The target was the CdiI immunity protein domain-containing protein from Streptomyces.

Target sequence: MDTNGTTPVADLLHWRGELPSLIKDAYAAETPAFLTRAHAAAATSKLLTGRARPDELTDWAQAVEFLEDLDFEAGQVDLLTQFLIEISTPELFEPITVELCRRWHHRLTRPTLPSSLEG

Starting nanobody binder, numbered sequentially along its chain: EVQLVESGGGLVQPGGSLRLSCAASGFTLSSAYASWVRQAPGKGLEWVAVILGSRGHPDYVDSVKGRFTISRDNAKKSLYLQMNSLRAEDTAVYYCARRVQDSSGGFSSELVRGQGTLVTVSS

Backbone model:
Amino acid sequence: MDTNGTTPVADLLHWRGELPSLIKDAYAAETPAFLTRAHAAAATSKLLTGRARPDELTDWAQAVEFLEDLDFEAGQVDLLTQFLIEISTPELFEPITVELCRRWHHRLTRPTLPSSLEG
Amino acid sequence: EVQLVESGGGLVQPGGSLRLSCAASGFTLSSAYASWVRQAPGKGLEWVAVILGSRGHPDYVDSVKGRFTISRDNAKKSLYLQMNSLRAEDTAVYYCARRVQDSSGGFSSELVRGQGTLVTVSS
């Protein structure tokens, strides 16, 4: 599970490969995780471009959500928390669809406003 | 077997306060996810507040920011929601929810929630 120059957690966050292996390696390593808008946007892009199924996106979100040492890009905690909760728990929110992912991708890629000081 | 029990709900007038508690039993405390969700009469579930990560970053739906405070006591395996300045639209059954990782070290995890506690905000 050595990824010369990267960590298993980084590989999971970037979704560099097949989820079962990525999850196994990331959980065994237990290194700190830092989730960004770019990670989340790229994950929704995988679904939007047909490179991931809805159930795989949910699996990815659940794996990231459960990382014990998970932290977030500064100023983006609210956005990324909402993203993870909605994607990881479609039975409580809404089904994972192209439309949902299109809305999320837009939210994750638009510029942040300076006046959002507290978030 | 993991069980969550919510308590602290009741009837309160607008502007009032309630403190909800969620006690957990029968599982390990390795999970970093803890949240409150609610379901208003005739509506779907709405996420209310969450603590994610080992550092306990709290976050809230916009409609409750500044009025509700989520907190966690890992030693007591408890999650709390302090609700202040309650409004009629806060009327709902409130559930605590946690995700529990199975012991296999595999991918699988399970979202667990209790039976809920009713909060009614009415004059």

All structures, and every rise or fall in affinity, were computed rather than measured.

The first design carried His57Tyr/Arg99Val, and predicted affinity fell sharply. In the starting binder, His57 in CDR2 hydrogen-bonded to target Asp71, while Arg99 in CDR3 lay against target Gln62 and Phe66, formed a salt bridge with Glu65 and hydrogen-bonded to Thr89. The variant could not be placed reliably on the target. A short, uncharged valine could supply neither of arginine's polar interactions, a plausible cause of the loss.

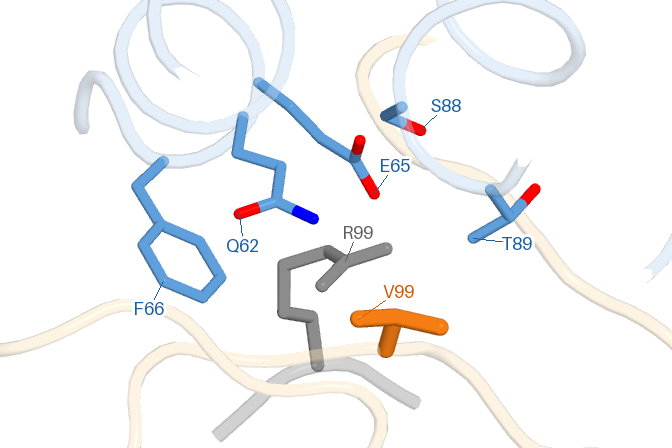
Arg99Val near target Gln62, Glu65, Phe66 and Thr89, with the old side chain gray, the new one orange and target residues blue. Throughout, dashed lines are the polar contacts of just the one model drawn; the text follows the consensus of the predictions, so the two can differ.

His57Tyr/Ser109Asp, also made on the starting binder, raised predicted affinity and became the best design so far. Tyr57 kept the hydrogen bond to target Asp71, and its larger ring also rested against Asp71, Phe72 and Val77. Binder position 109 stayed peripheral, grazing target Gln62 before and Glu91 after. The added packing seemed the likelier benefit, and pointed to Arg99Val as the earlier problem, though neither swap was tested alone.

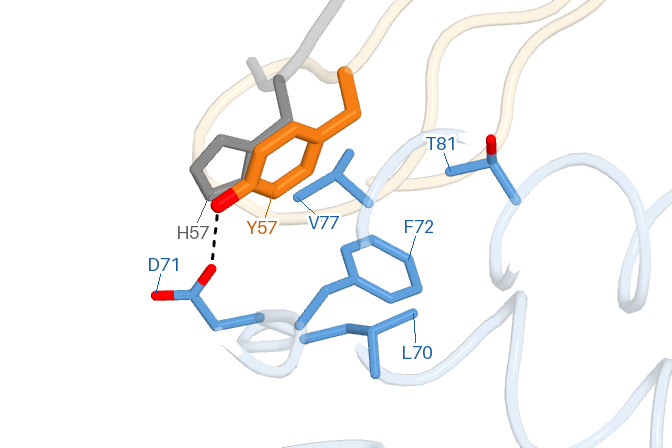
His57Tyr beside target Asp71, Phe72 and Val77.

Adding Asp59Arg made predicted affinity rise, and the swap was kept. The binder's aspartate had only brushed target Thr81 and Gln82, and in the starting complex sat near the similarly charged Asp78. Arginine packed against all three, formed a salt bridge with Asp78, and hydrogen-bonded to its backbone and to Gln82. Reversing the charge probably turned repulsion into attraction. Elsewhere in CDR2, Ser54 gained a hydrogen bond to the backbone of target Leu70.

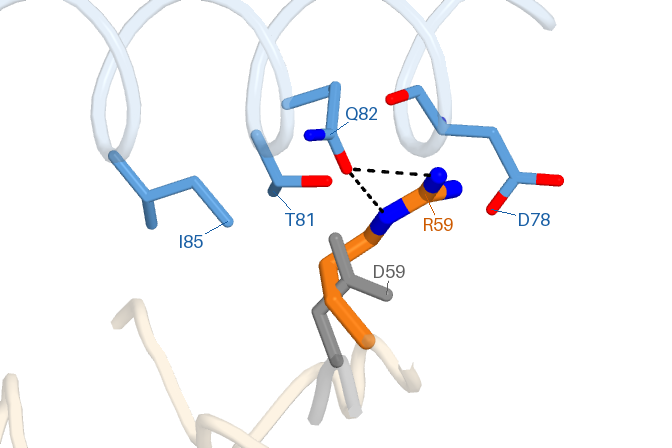
Asp59Arg with target Asp78, Thr81 and Gln82.

With Ser30Leu/Tyr57Gln, predicted affinity fell steeply. Ser30 in CDR1 had touched target Phe66, and Tyr57 had covered the patch around target Phe72. Neither replacement held a lasting contact, and the binder shifted, taking its Leu52 off target Thr81 and Leu84. Losing the aromatic ring may have removed an anchor, although Ser30Leu could have contributed.

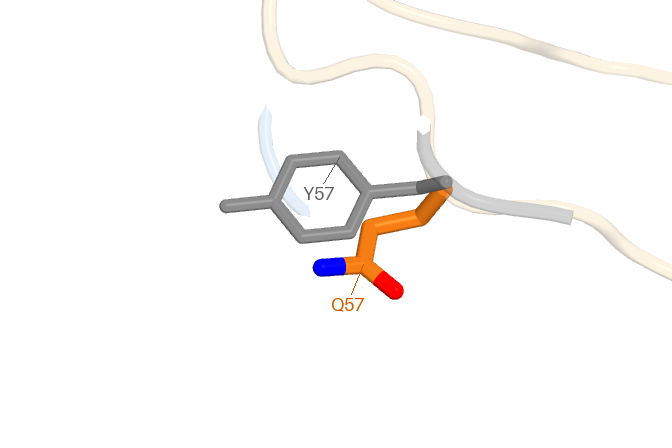
Tyr57Gln, with the old binder superimposed on the new pose.

Gly53Ala alone caused a large fall in predicted affinity. The CDR2 glycine had lain just within reach of target Leu70 and Phe72, whereas alanine made no consistent contact. Its neighbours suffered too: binder Leu52 left target Phe72, and binder Ser54 lost its backbone-to-backbone hydrogen bond with target Leu70. Such a cost for one methyl group suggested that the loop needed glycine's small size or backbone freedom.

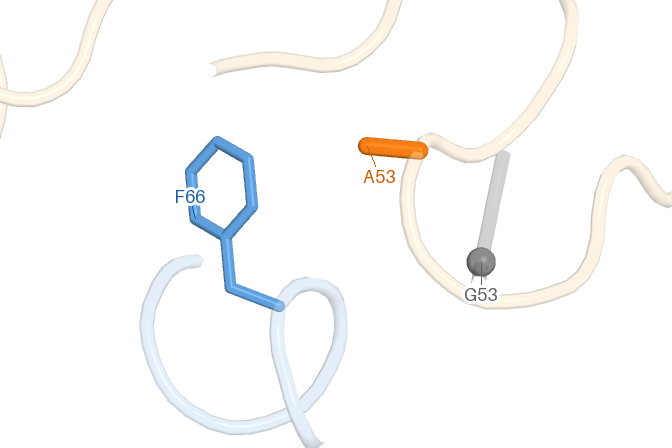
Gly53Ala near target Phe66, with the old binder overlaid on the new pose.

Next came Tyr57Phe/Leu111Ile, whose predicted affinity fell far below that of the best design so far. Phe57 still met target Phe72 and Val77 and reached Thr81, but without a hydroxyl it could not hydrogen-bond to Asp71. Binder Ser54 also lost its bonds to target Leu70. In CDR3, Leu111 had rested on target Leu92, while isoleucine lay against the charged Glu91. Either the missing hydroxyl or the poorer hydrophobic match could have mattered.

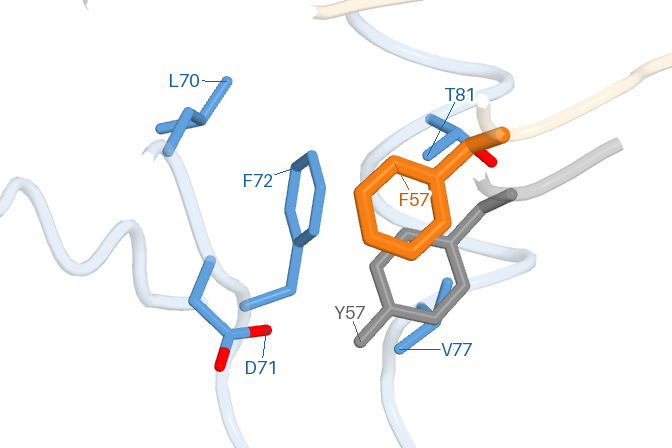
Tyr57Phe among target Asp71, Phe72, Val77 and Thr81.

Tyr57Glu lowered predicted affinity greatly. Glutamate retained none of tyrosine's contacts with target Asp71, Phe72 and Val77, and the binder settled differently. A carboxylate was probably doubly unsuitable here, bringing negative charge toward an aspartate while offering little to the hydrophobic side chains.

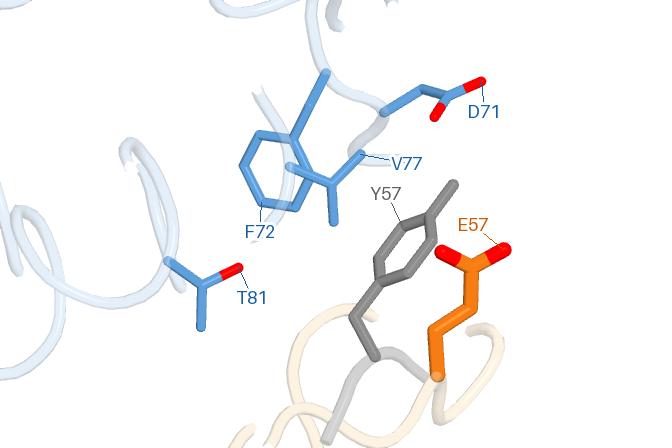
Tyr57Glu with target Asp71, Phe72 and Val77.

When Leu111Phe was tried alone, predicted affinity fell. The ring lay against target Thr89 and Glu91 instead of Leu92, and binder Leu52 traded target Phe72 and Leu84 for Ile85. Leucine's shape apparently suited this site in a way that extra hydrophobic bulk did not.

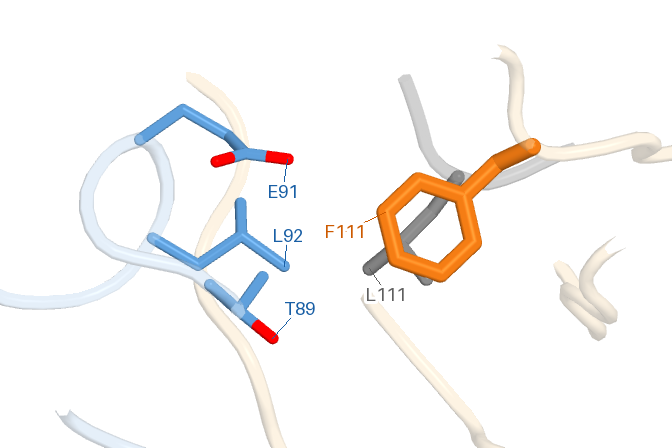
Leu111Phe near target Thr89, Glu91 and Leu92.

The pair Val50Leu/Leu111Phe sent predicted affinity down sharply. Binder position 50 still touched target Ile85, and this time Phe111 stayed on target Leu92, so the local contacts did not explain the result. Farther away, binder Ser30 and Arg55 lost their packing on target Phe66 and Asp71, respectively. Two enlarged side chains may have disturbed the overall fit.

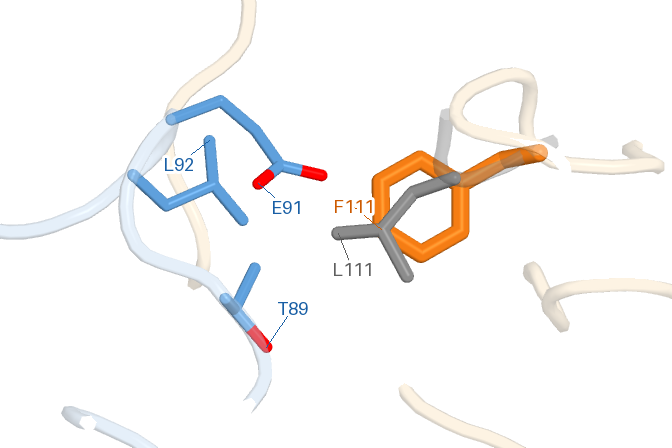
Leu111Phe in the paired design, beside target Thr89, Glu91 and Leu92.

For Tyr33Arg/Tyr57Phe, predicted affinity fell heavily. Tyr33 in CDR1 had simply leaned on target Glu65. Arginine added a salt bridge there, packing on target Phe66 and Ile85, and hydrogen bonds to Ser88 and Thr89. Meanwhile Phe57 kept tyrosine's packing but lost the hydrogen bond to target Asp71, and binder Ser54 again lost its bonds to target Leu70. Both Phe57 designs shared these losses, implicating the hydroxyl without isolating it. A richer set of contacts at one position did not guarantee a better design.

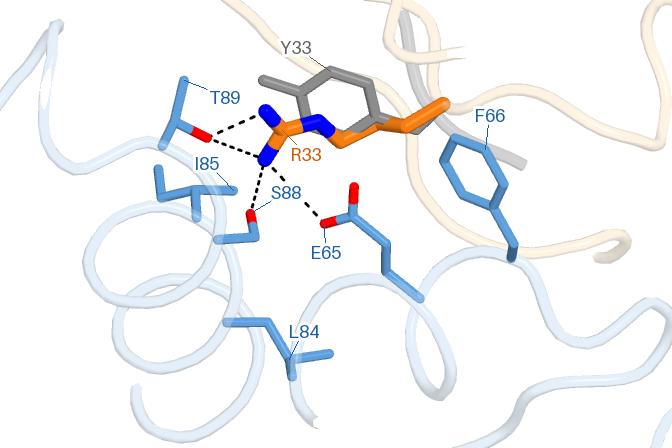
Tyr33Arg among target Glu65, Phe66, Ile85, Ser88 and Thr89.

Tyr33Ser/Gln101Leu brought a rise in predicted affinity, and both swaps joined the best design so far. Ser33 hydrogen-bonded to target Glu65 and sat against Glu65 and Phe66. In CDR3, Gln101 had only skimmed target Tyr27, and leucine found no regular partner. A compact hydrogen-bond donor may have fitted better beside the glutamate, although an indirect effect of Leu101 remained possible.

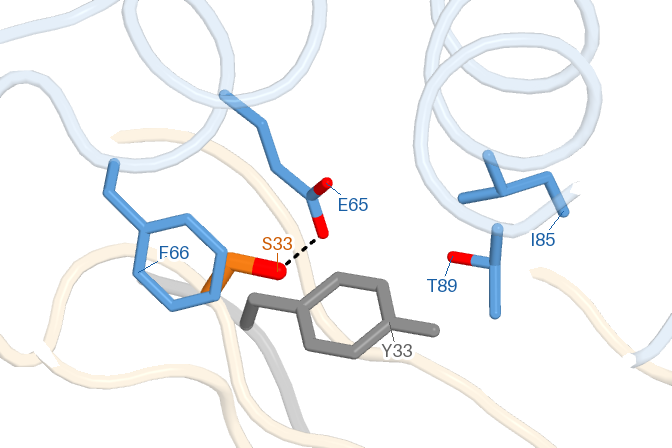
Tyr33Ser beside target Glu65 and Phe66.

Arg55Lys/Asp109Thr left predicted affinity about level and was not carried forward. Lysine preserved arginine's packing and salt bridge with target Asp71, suggesting that either positive side chain could serve. Unlike the peripheral Asp109, Thr109 hydrogen-bonded to target Gln62 and touched Phe66. However, binder Ser33 lost its packing on target Glu65 and Phe66, so gains and losses may have cancelled.

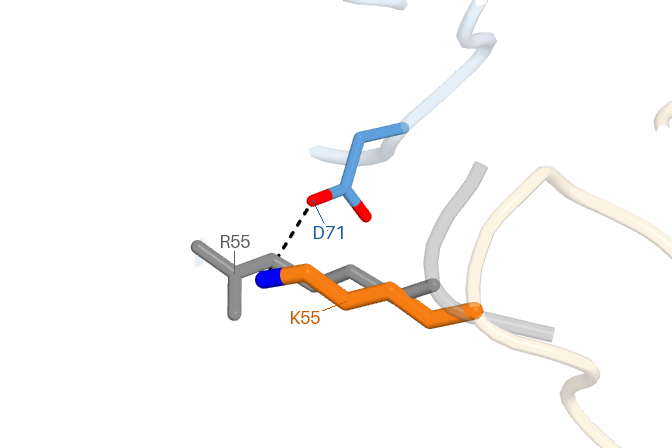
Arg55Lys next to target Asp71.

After Gly53Glu/Arg98Ser, predicted affinity fell steeply. Glu53 reached target Glu68 and hydrogen-bonded to the backbone of Asp69, but placed its negative charge near that aspartate. Ser98 lost the binder arginine's faint contact with target Phe66, and the whole binder moved. Charge repulsion may have compounded the loss of glycine, with the share due to Arg98Ser unknown.

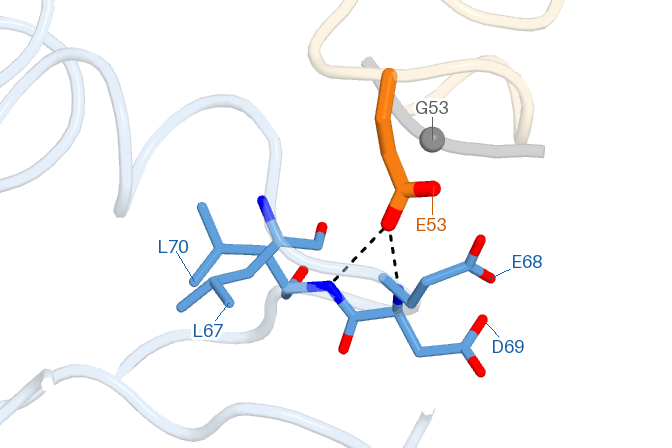
Gly53Glu near target Glu68, Asp69 and Leu70, with the old binder superimposed on the new pose.

With Ala32Lys/Ser33Val, predicted affinity held roughly steady, and the best design so far stood. Where binder Ala32 had hardly reached the target, lysine formed a salt bridge with target Glu68. Val33 kept the packing on target Glu65 and Phe66 but gave up serine's hydrogen bond. One polar interaction may have replaced another, or both may have been worth little.

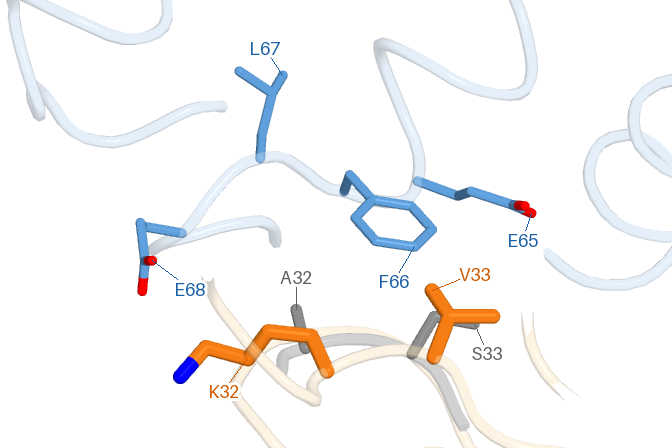
Ala32Lys/Ser33Val with target Glu65, Phe66 and Glu68.

Gly53Asn/Ser54Ile produced a large drop in predicted affinity. Asn53 made more contact than glycine had, touching target Leu70 and hydrogen-bonding to its backbone. But Ser54 had hydrogen-bonded to target Asp69 and the Leu70 backbone, and isoleucine merely grazed Glu68 and Asp69. The new bond apparently could not make up for disrupting that network.

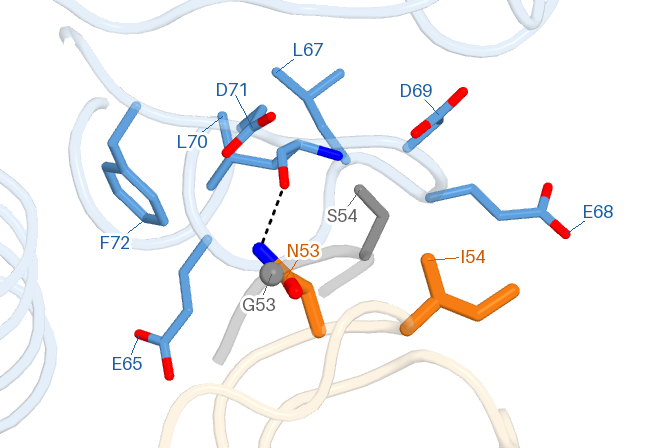
Gly53Asn/Ser54Ile along target Glu68, Asp69 and Leu70.

On its own, Gly53Asp made predicted affinity fall sharply. No dependable binding arrangement emerged, leaving no new contacts to compare. Since neutral alanine had also fared badly at this binder position, the loss of glycine was the simplest explanation, perhaps worsened by the nearby target acids.

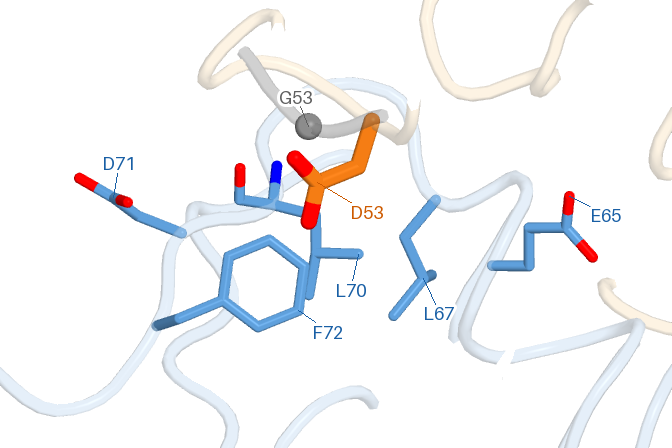
Gly53Asp overlaid on the earlier design's pose, near target Glu65, Leu70, Asp71 and Phe72.

With Leu52Ser, predicted affinity fell a long way. The CDR2 leucine had rested on target Thr81, whereas serine hydrogen-bonded to the side chain and backbone of target Glu65. The binder was repositioned, and its Ser54 lost the backbone pairing with target Leu70. Leucine's nonpolar bulk had probably helped seat the loop.

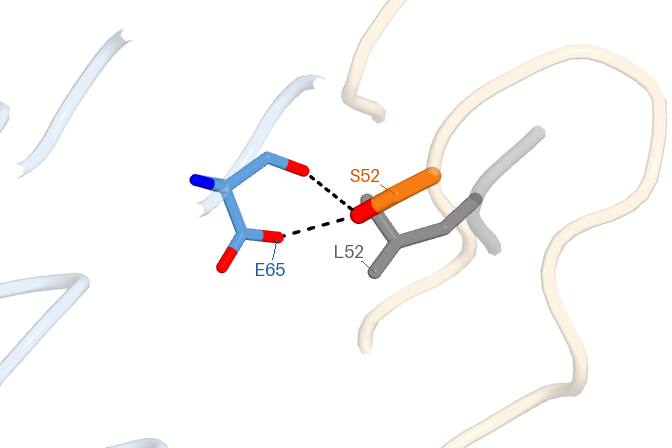
Leu52Ser near target Glu65, with the old binder overlaid on the new pose.

The best design overall carried Tyr33Ser/His57Tyr/Asp59Arg/Gln101Leu/Ser109Asp. Its predicted affinity was far above that of the starting binder, and its interface was modelled with moderate confidence.

Final sequence: EVQLVESGGGLVQPGGSLRLSCAASGFTLSSASASWVRQAPGKGLEWVAVILGSRGYPRYVDSVKGRFTISRDNAKKSLYLQMNSLRAEDTAVYYCARRVLDSSGGFSDELVRGQGTLVTVSS

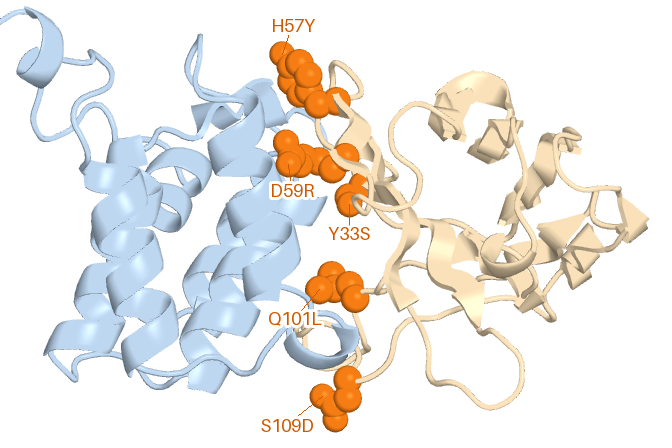
The final complex, with the target pale blue, the binder pale orange and side chains that differ from the start as orange spheres.

The predictions favored a binder whose CDR2 matched both the acidic and the hydrophobic parts of this surface. That meant tyrosine at 57, with its ring on target Phe72 and Val77 and a hydrogen bond to Asp71; arginine at 59 facing target Asp78; and arginine or lysine at 55 facing target Asp71. Binder Leu52, Gly53 and Ser54 appeared to hold the loop in place against the backbone of target Leu70.

Around that core, the favored binder had a small residue at 33 beside target Glu65, and kept Ser30 near target Phe66 and Glu68. Its Arg99 and Phe107 lay on target Gln62 and Phe66, with the arginine now salt-bridged to target Glu91. Binder Trp47, Val50 and Leu111 covered the hydrophobic patch formed by target Ile85, Leu92 and Phe93, although Trp47 and Phe107 were never varied.

The predictions disfavored replacing binder Gly53, placing acids at 53, 57 or 59, shrinking Leu52 to serine and enlarging Leu111 to phenylalanine. On the less certain evidence of paired swaps, they also argued against removing the Tyr57 hydroxyl, enlarging Val50 or giving up Arg99.